# A helical minibinder against Pseudomonas PtrA

The target was a protein containing the N-terminal domain of the co-regulatory protein PtrA, from an unclassified Pseudomonas. The sequence used may represent a single domain.

Target sequence: MNHFKSVLLAGAMLLSSTVYAEGGGDRTFAHIEELMRMQQASAMMLTDIEKMPKKDQAPMVGEHMKMLGDVMDQLSKATPDTAMSDKDKMVWMQKHQAIVADVLSQMRREHAMMFSLSHNLN

The site was a helical surface rich in methionine, leucine and valine, interspersed with polar and charged side chains. Against it lay a minibinder of 65 residues, folded into three helices.

Starting binder sequence: MKSYDKNIIKFLKILWKFLKKIASGDSDDDAEDLIEEMEELALNSPEDPELKELAEEIYRDFFEK

Predicted starting complex, target first:
């Protein structure tokens, strides 16, 4: 499990960057970057759940599923601003695709965890 | 802009419903219908081969002892 290397550092750096980005006044990617912060918060929560004993994981799965459901709903509604340049639309789509890829990764991890919980690891 | 990001998101929403059913203990015939729906969507999204891989993995895990 690579939890200590990637999640803690990425979370701390992104939270700091998000604060400064808001103060920078560039609103071109503000909405998609807010969604990225939500996705990263859900990834951190899942990592924390995976560290728990199995008896504690089951009740926490529901809370994580609620967070992912909200992220996926917002992803389906998110569109690039029609005033964006073609170059900015391409950057926006790269960010959107990165969020979708991470949500897919989280769903694979959640499936594996739930399968393990239902099988009770004979 | 939204053509096949929507397909991946649709697949993920169906997977979300499936996992929610498994988590609540309601593994009835509807859960198998959701797996079949995921498989159909993966076949209709060949540019995203990871969807097919995941659907097959879930199908196998659902029927494995």

Binder helix 1 laid I8, I9, L12, L15, W16 and L19 across a target surface that included M65, M72, V100 and M107. Helix 3 faced target R108, H111 and F115. Each mutant was made from the best design so far, called the parent, and compared with it. All structures and effects described here were predicted by computation, and none was checked by experiment.

## The contact faces of helices 1 and 3

The first mutant, I8L/I9T/L19K, was predicted to be severely damaging. Binder L8 kept the contact with target V100, but T9 touched only target S76, where isoleucine had also reached L75 and V100. L19 had nestled among target M65, E110, H111 and M114. Lysine left M65 and H111, forming a salt bridge to E110 and a hydrogen bond to the M107 backbone, while binder W16 lost its hydrogen bond to the target M65 backbone. The new polar contacts apparently could not repay the lost packing, although no single mutation could be blamed.

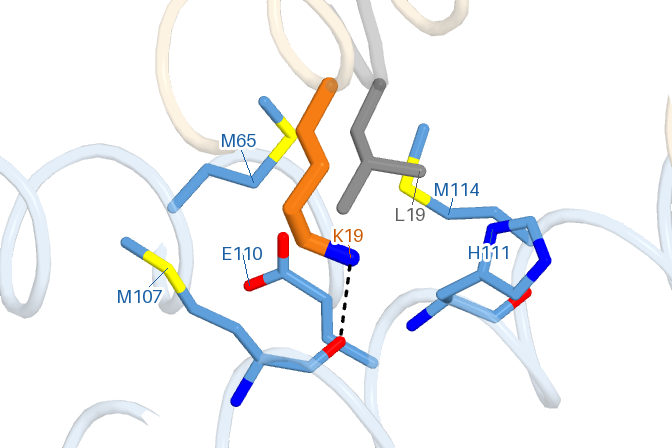
L19K is shown with the old side chain in gray, the new one in orange, and target M65, M107, E110, H111 and M114 in blue. In every panel, a dashed line is a polar contact in that particular model; the text goes by what most predictions agree on, which may be fewer bonds.

With E50H/E57K, predicted affinity decreased sharply. Binder E50 had only grazed target L104 and R108, whereas E57 had formed a salt bridge with R108. The mutant could not be placed reliably on the target. A plausible cause was the charge reversal at position 57, which would set a lysine against an arginine.

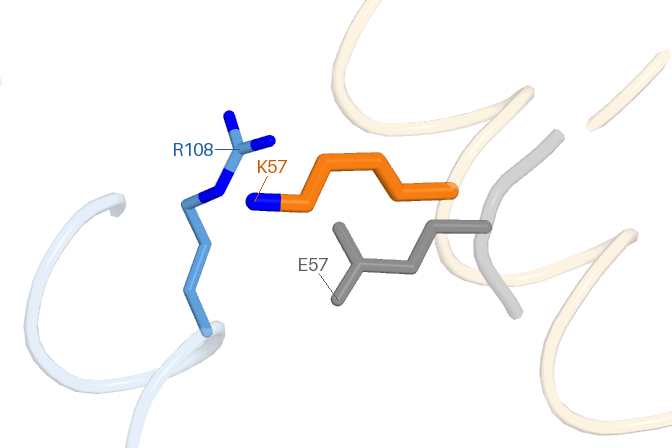
E57K is shown beside target R108, with the mutant laid onto the parent's pose.

L12R/K13H/E50Q was expected to reduce affinity greatly, and it too gave no dependable binding geometry. In the parent, L12 rested on target V103, L104 and M107, while K13 lay against target M72, paired with D73 and hydrogen-bonded to S76. Arginine at position 12 was the likeliest culprit, since burying a charge among hydrocarbon side chains is costly, but its effect was not isolated.

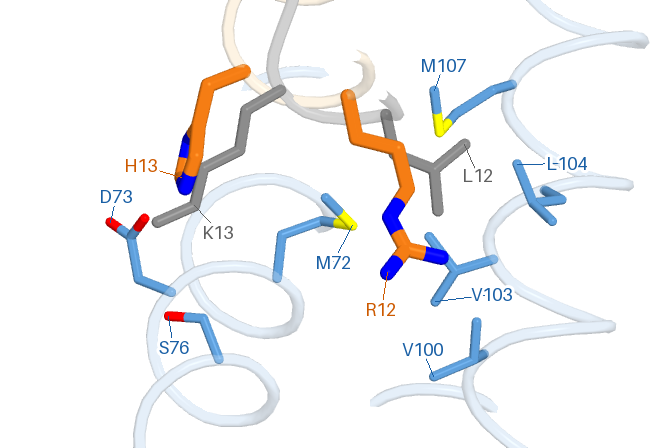
L12R and K13H appear with target M72, D73, S76, V103, L104 and M107.

M1F/L12Y/D61W was predicted to diminish binding strongly. Binder M1 had brushed target M93, L12 had occupied its hydrophobic patch, and D61 had hydrogen-bonded to target H111 while touching F115. The mutant's placement was too uncertain to reveal new contacts. The bulk and hydroxyl of tyrosine may have suited the patch poorly, though the other two aromatics could have contributed.

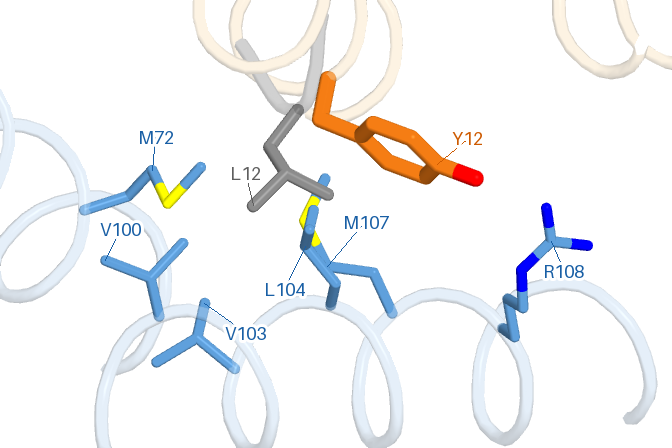
L12Y is drawn among target M72, V100, V103, L104 and M107.

Predicted affinity also decreased steeply for K13A/K20R/E64D. Alanine could not reproduce the polar bonds from K13 to target D73 and S76. The other mutations were conservative, at a lysine that skimmed target M65 and a loop glutamate with no lasting contact. No trustworthy complex emerged, and the parent's contacts did not establish why the loss was so large.

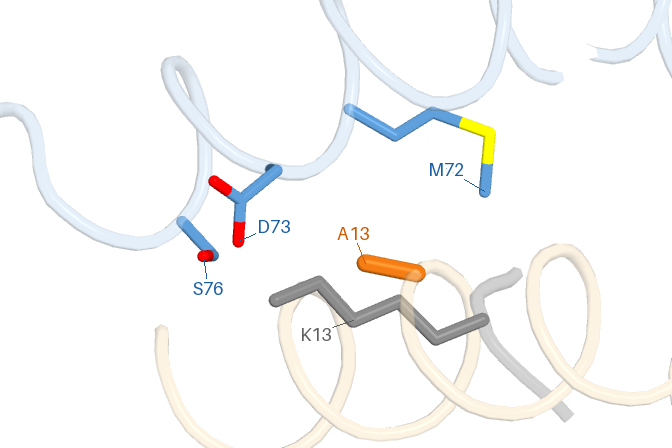
K13A is shown opposite target M72, D73 and S76.

K13G/L19V was predicted to be damaging. Glycine retained only a faint contact with target M72, and valine held target M65 and M114 but no longer reached E110 or H111. Binder I9 also left target L75, and W16 lost its hydrogen bond. Shorter reach at position 19 and the low helix propensity of glycine could both have loosened helix 1.

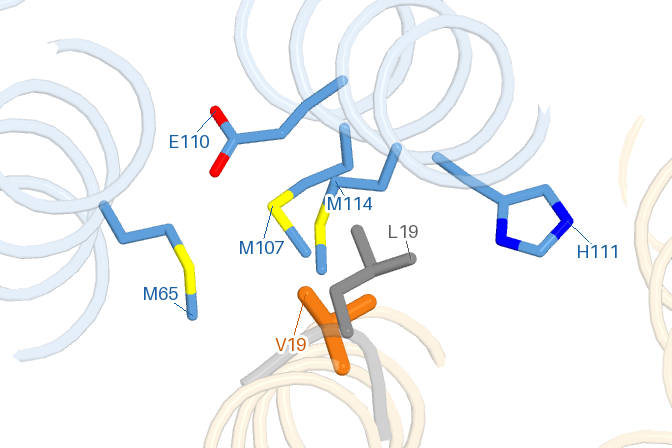
L19V is shown with target M65, M107, E110, H111 and M114.

## The rim and the central patch

A23F/D61R was predicted to be tolerated, with no clear gain, and was not carried forward. Where A23 had scarcely met target M114, phenylalanine covered A58, V61 and M114. Arginine preserved the hydrogen bond to target H111 and lay against A112 and F115, and binder F62 also reached F115. A wider footprint thus did not by itself make a better design.

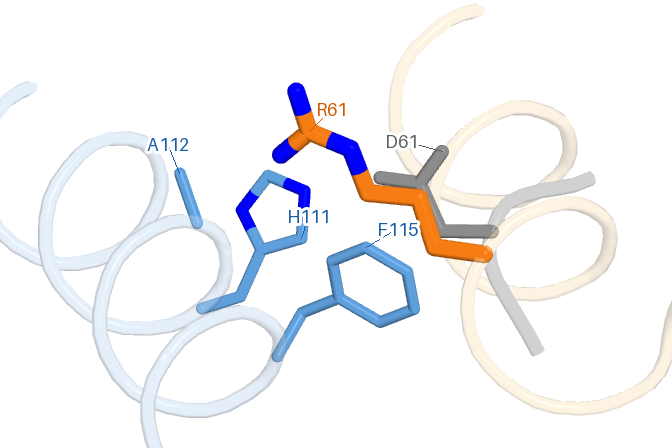
D61R appears beside target H111, A112 and F115.

K6F/E64A was expected to reduce affinity. Neither position made a persistent contact before or after mutation. Elsewhere, binder D5 lost its hydrogen bond to target H96 and L12 left target V103, while binder I9 and K20 gained contacts with H96 and M65, respectively. These mixed, indirect changes offered no clear explanation.

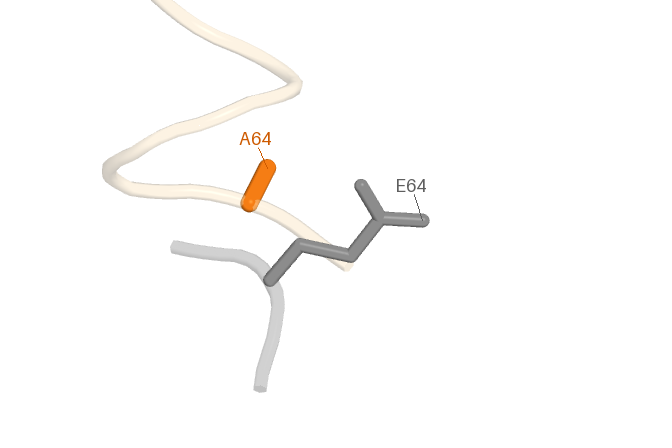
E64A is shown with the parent laid onto the mutant's pose and no target residue close enough to draw.

For L12F/E50Q, predicted affinity decreased. The ring at position 12 kept target V103 and M107 and reached L68 and M72, but gave up L104. Binder Q50 remained marginal, and K20 gained target M65. Nearer the start of helix 1, I9 lost target L75 and V100, and D5 lost its hydrogen bond. The larger side chain may have won its contacts at its neighbours' expense.

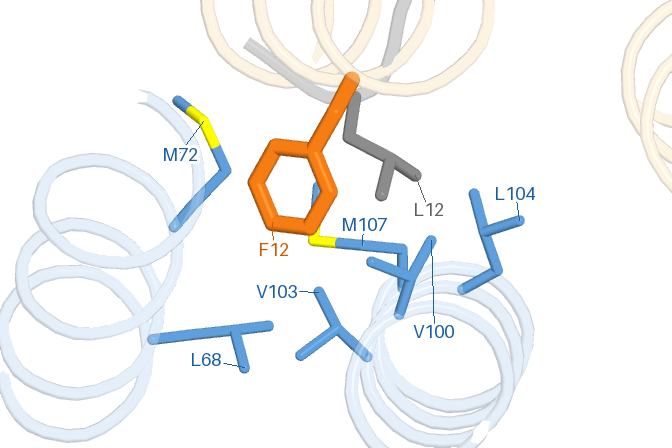
L12F is drawn among target L68, M72, V103, L104 and M107.

A23Y/I35H/I58L was predicted to diminish binding. Tyrosine extended the slight contact of alanine to cover target V61, M65 and M114, position 58 moved from target H111 to R108, and position 35 stayed outside the interface. The whole binder shifted, bringing its F11 and L51 onto the target but breaking the hydrogen bonds of its D5 and K13. That rearrangement may have caused the loss, but it could not be traced to one mutation.

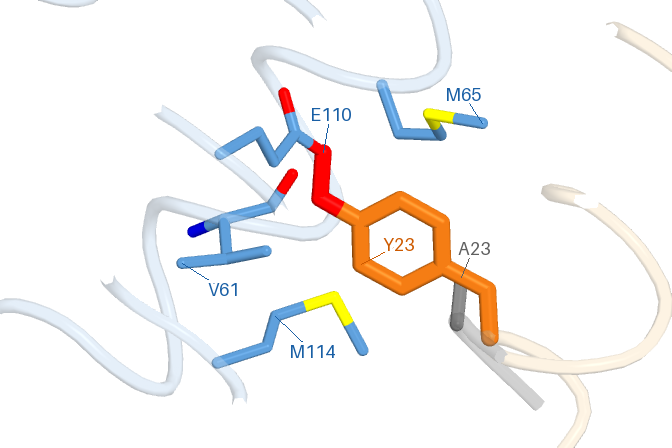
A23Y is shown near target V61, M65, E110 and M114, with the parent laid onto the mutant's pose.

A23R/L54F was predicted to boost binding, and this mutant replaced the starting design as the parent. L54 had touched only target R108, whereas phenylalanine spanned L104, M107, R108 and H111. Binder R23 settled against target G62 and M114, and binder K65 gained F115. The ring probably filled space that leucine had left open beside helix 3, although the credit belonged to the pair.

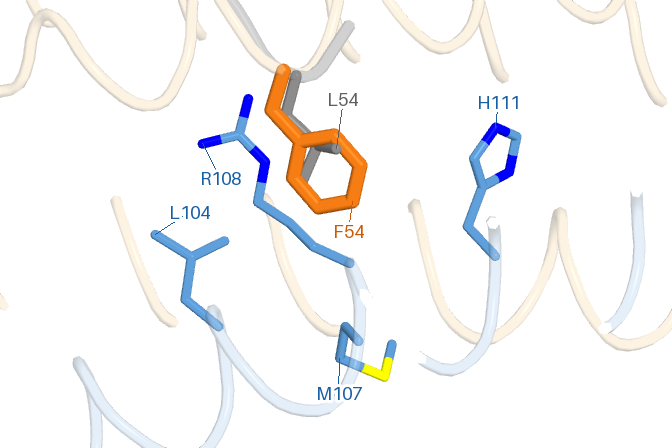
L54F appears with target L104, M107, R108 and H111.

R23W/I58L left predicted affinity about the same, and the parent was retained. Tryptophan kept target M114 and exchanged G62 for A58, V61 and L117, while L58 met target H111 as isoleucine had. Binder D5, I9 and W16 each lost a contact, perhaps offsetting any benefit from the large ring at the rim.

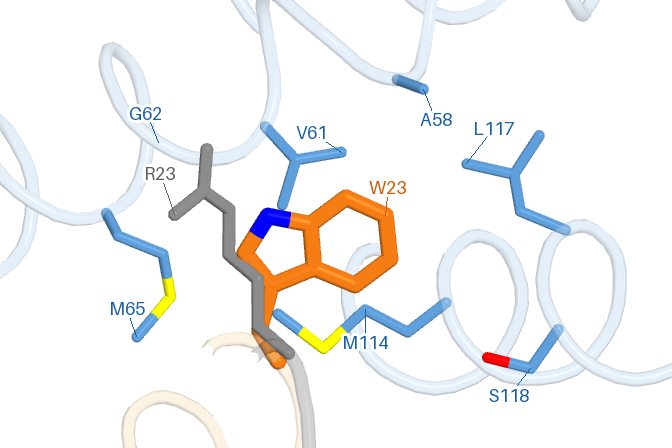
R23W is shown with target A58, V61, G62, M114 and L117.

## The polar flanks and the outer helix

K13T/I35H/F62D was expected to enhance affinity, and all three mutations were carried forward. Binder F62 had lacked a stable partner, but aspartate lay against target H111 and hydrogen-bonded to it, as binder D61 gave up its own bond to that histidine. T13 lost the lysine's hydrogen bond to target S76 and only grazed M72, and position 35 remained out of contact. Binder I9 and W16 also left target V100 and M72, respectively. D62 may have been the better-placed partner for H111. Lysine at position 13 was evidently dispensable here, so the earlier losses could not simply be assigned to its missing bonds.

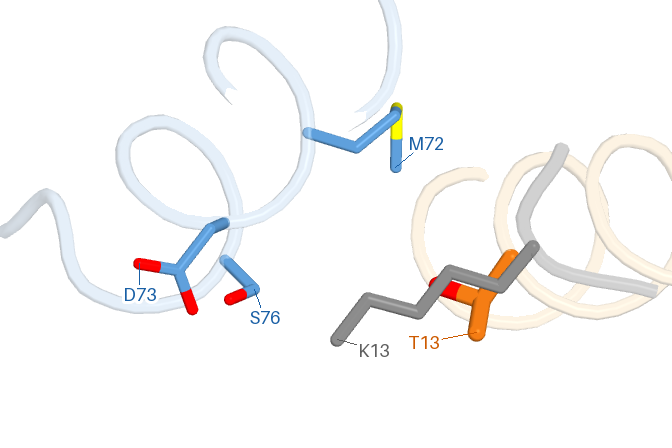
K13T is drawn opposite target M72, D73 and S76.

E32R/N44K was predicted to be advantageous and became the parent. Both positions lay on helix 2, without sustained target contact in either design. Binder M1 gained target M93 while F54 lost target L104, which hardly explained the result. The mutations made the acidic binder less negative, so an effect on long-range electrostatics or on its own fold was possible.

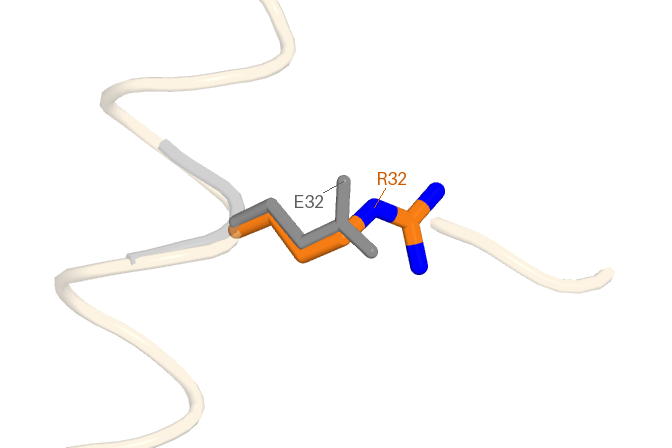
E32R is shown with no target residue near enough to be drawn.

## Side chains bordering the central patch

L15V/D61M was predicted to be tolerated, without enough change to displace the parent. Valine still touched target M107, and methionine covered target H111 and F115 as aspartate had. Target L104 passed from binder L51 to F54. Because D61 no longer hydrogen-bonded to H111 in this parent, its carboxylate probably mattered little.

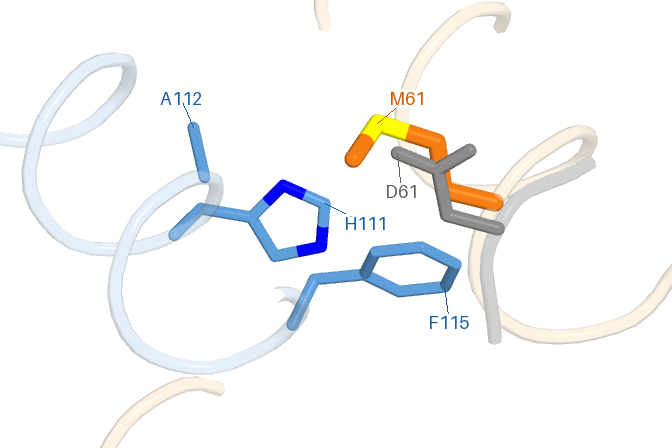
D61M appears beside target H111, A112 and F115.

Predicted affinity was essentially unchanged by I9V/K20V, which was not kept. V9 retained target L75 and S76 but fell short of H96, and position 20 only brushed target M65 with either side chain. The extra reach of isoleucine seemed to add little.

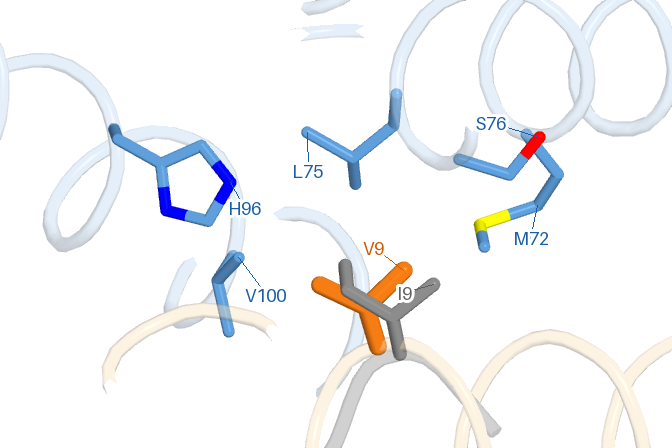
I9V is shown with target M72, L75, S76, H96 and V100.

I8M/I58L was likewise expected to have little effect on affinity, and the parent stood. Position 8 stayed on target V100 and position 58 on target H111. Binder F54 traded H111 for L104, which binder L51 released. Both mutated positions appeared to accept another hydrophobic side chain of similar size.

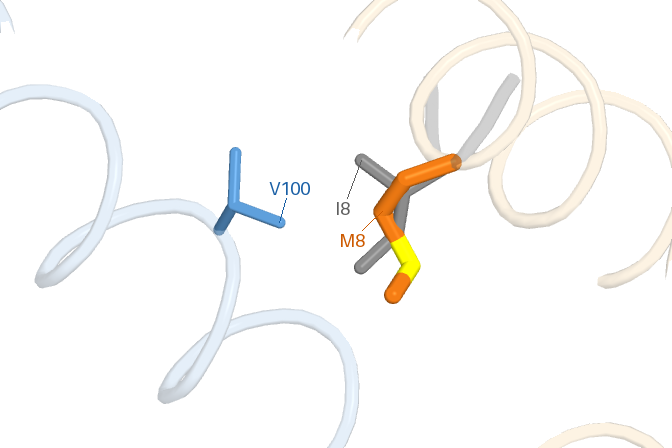
I8M is drawn next to target V100.

I9V/E47Q was predicted to be neutral for binding and was not adopted. Valine again kept target L75 and S76 without H96, and loop position 47 made no regular contact in either form. Binder Y4 gained target W92 as M1 left target M93, an exchange of little apparent consequence.

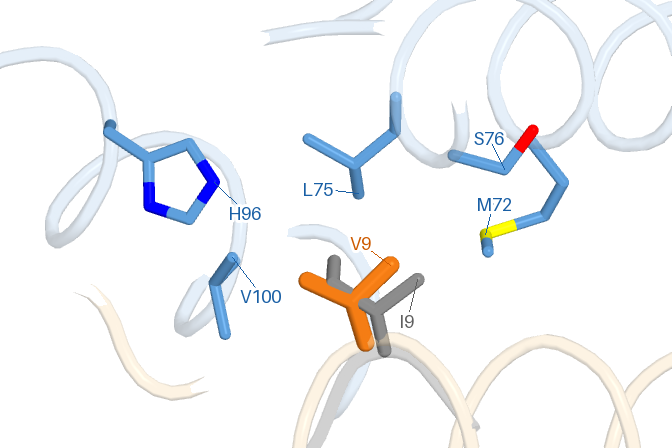
I9V in this mutant appears among target M72, L75, S76, H96 and V100.

## The interface as a whole

The best design was the parent established by E32R/N44K. It carried K13T, A23R, E32R, I35H, N44K, L54F and F62D, had a confidently modelled interface, and was predicted to bind far better than the starting design.

Final binder sequence: MKSYDKNIIKFLTILWKFLKKIRSGDSDDDARDLHEEMEELALKSPEDPELKEFAEEIYRDDFEK

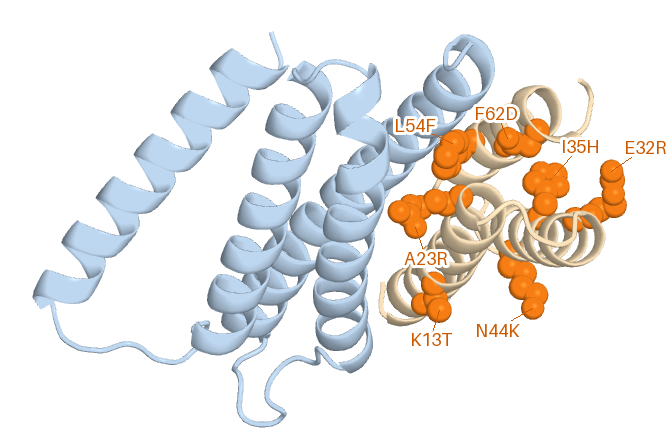
The final complex is shown with the target in pale blue, the binder in pale orange, and side chains that differ from the start as orange spheres.

The predictions favored a continuous hydrophobic stripe on binder helix 1. L12 sat among target M72, V103, L104 and M107, and L19 bridged target M65 and M114. Between them W16, which was never mutated, combined packing with a hydrogen bond to the target M65 backbone. Every mutant that replaced L12 or L19 fared worse, though always with other mutations present. Binder positions 8, 9, 15 and 58 could accept modest nonpolar substitutions.

On helix 3, the favored arrangement was an aromatic ring at position 54 against target M107, R108 and H111, an acid at 57 opposite R108, and an aspartate at 62 bonded to H111. The best design also had arginine at rim position 23 and added positive charge on helix 2. The predictions argued against charged or aromatic residues at binder position 12, a shorter or charged residue at 19, and a positive charge facing target R108. Large aromatics at position 23 added contacts, but none of the mutants carrying them increased predicted affinity.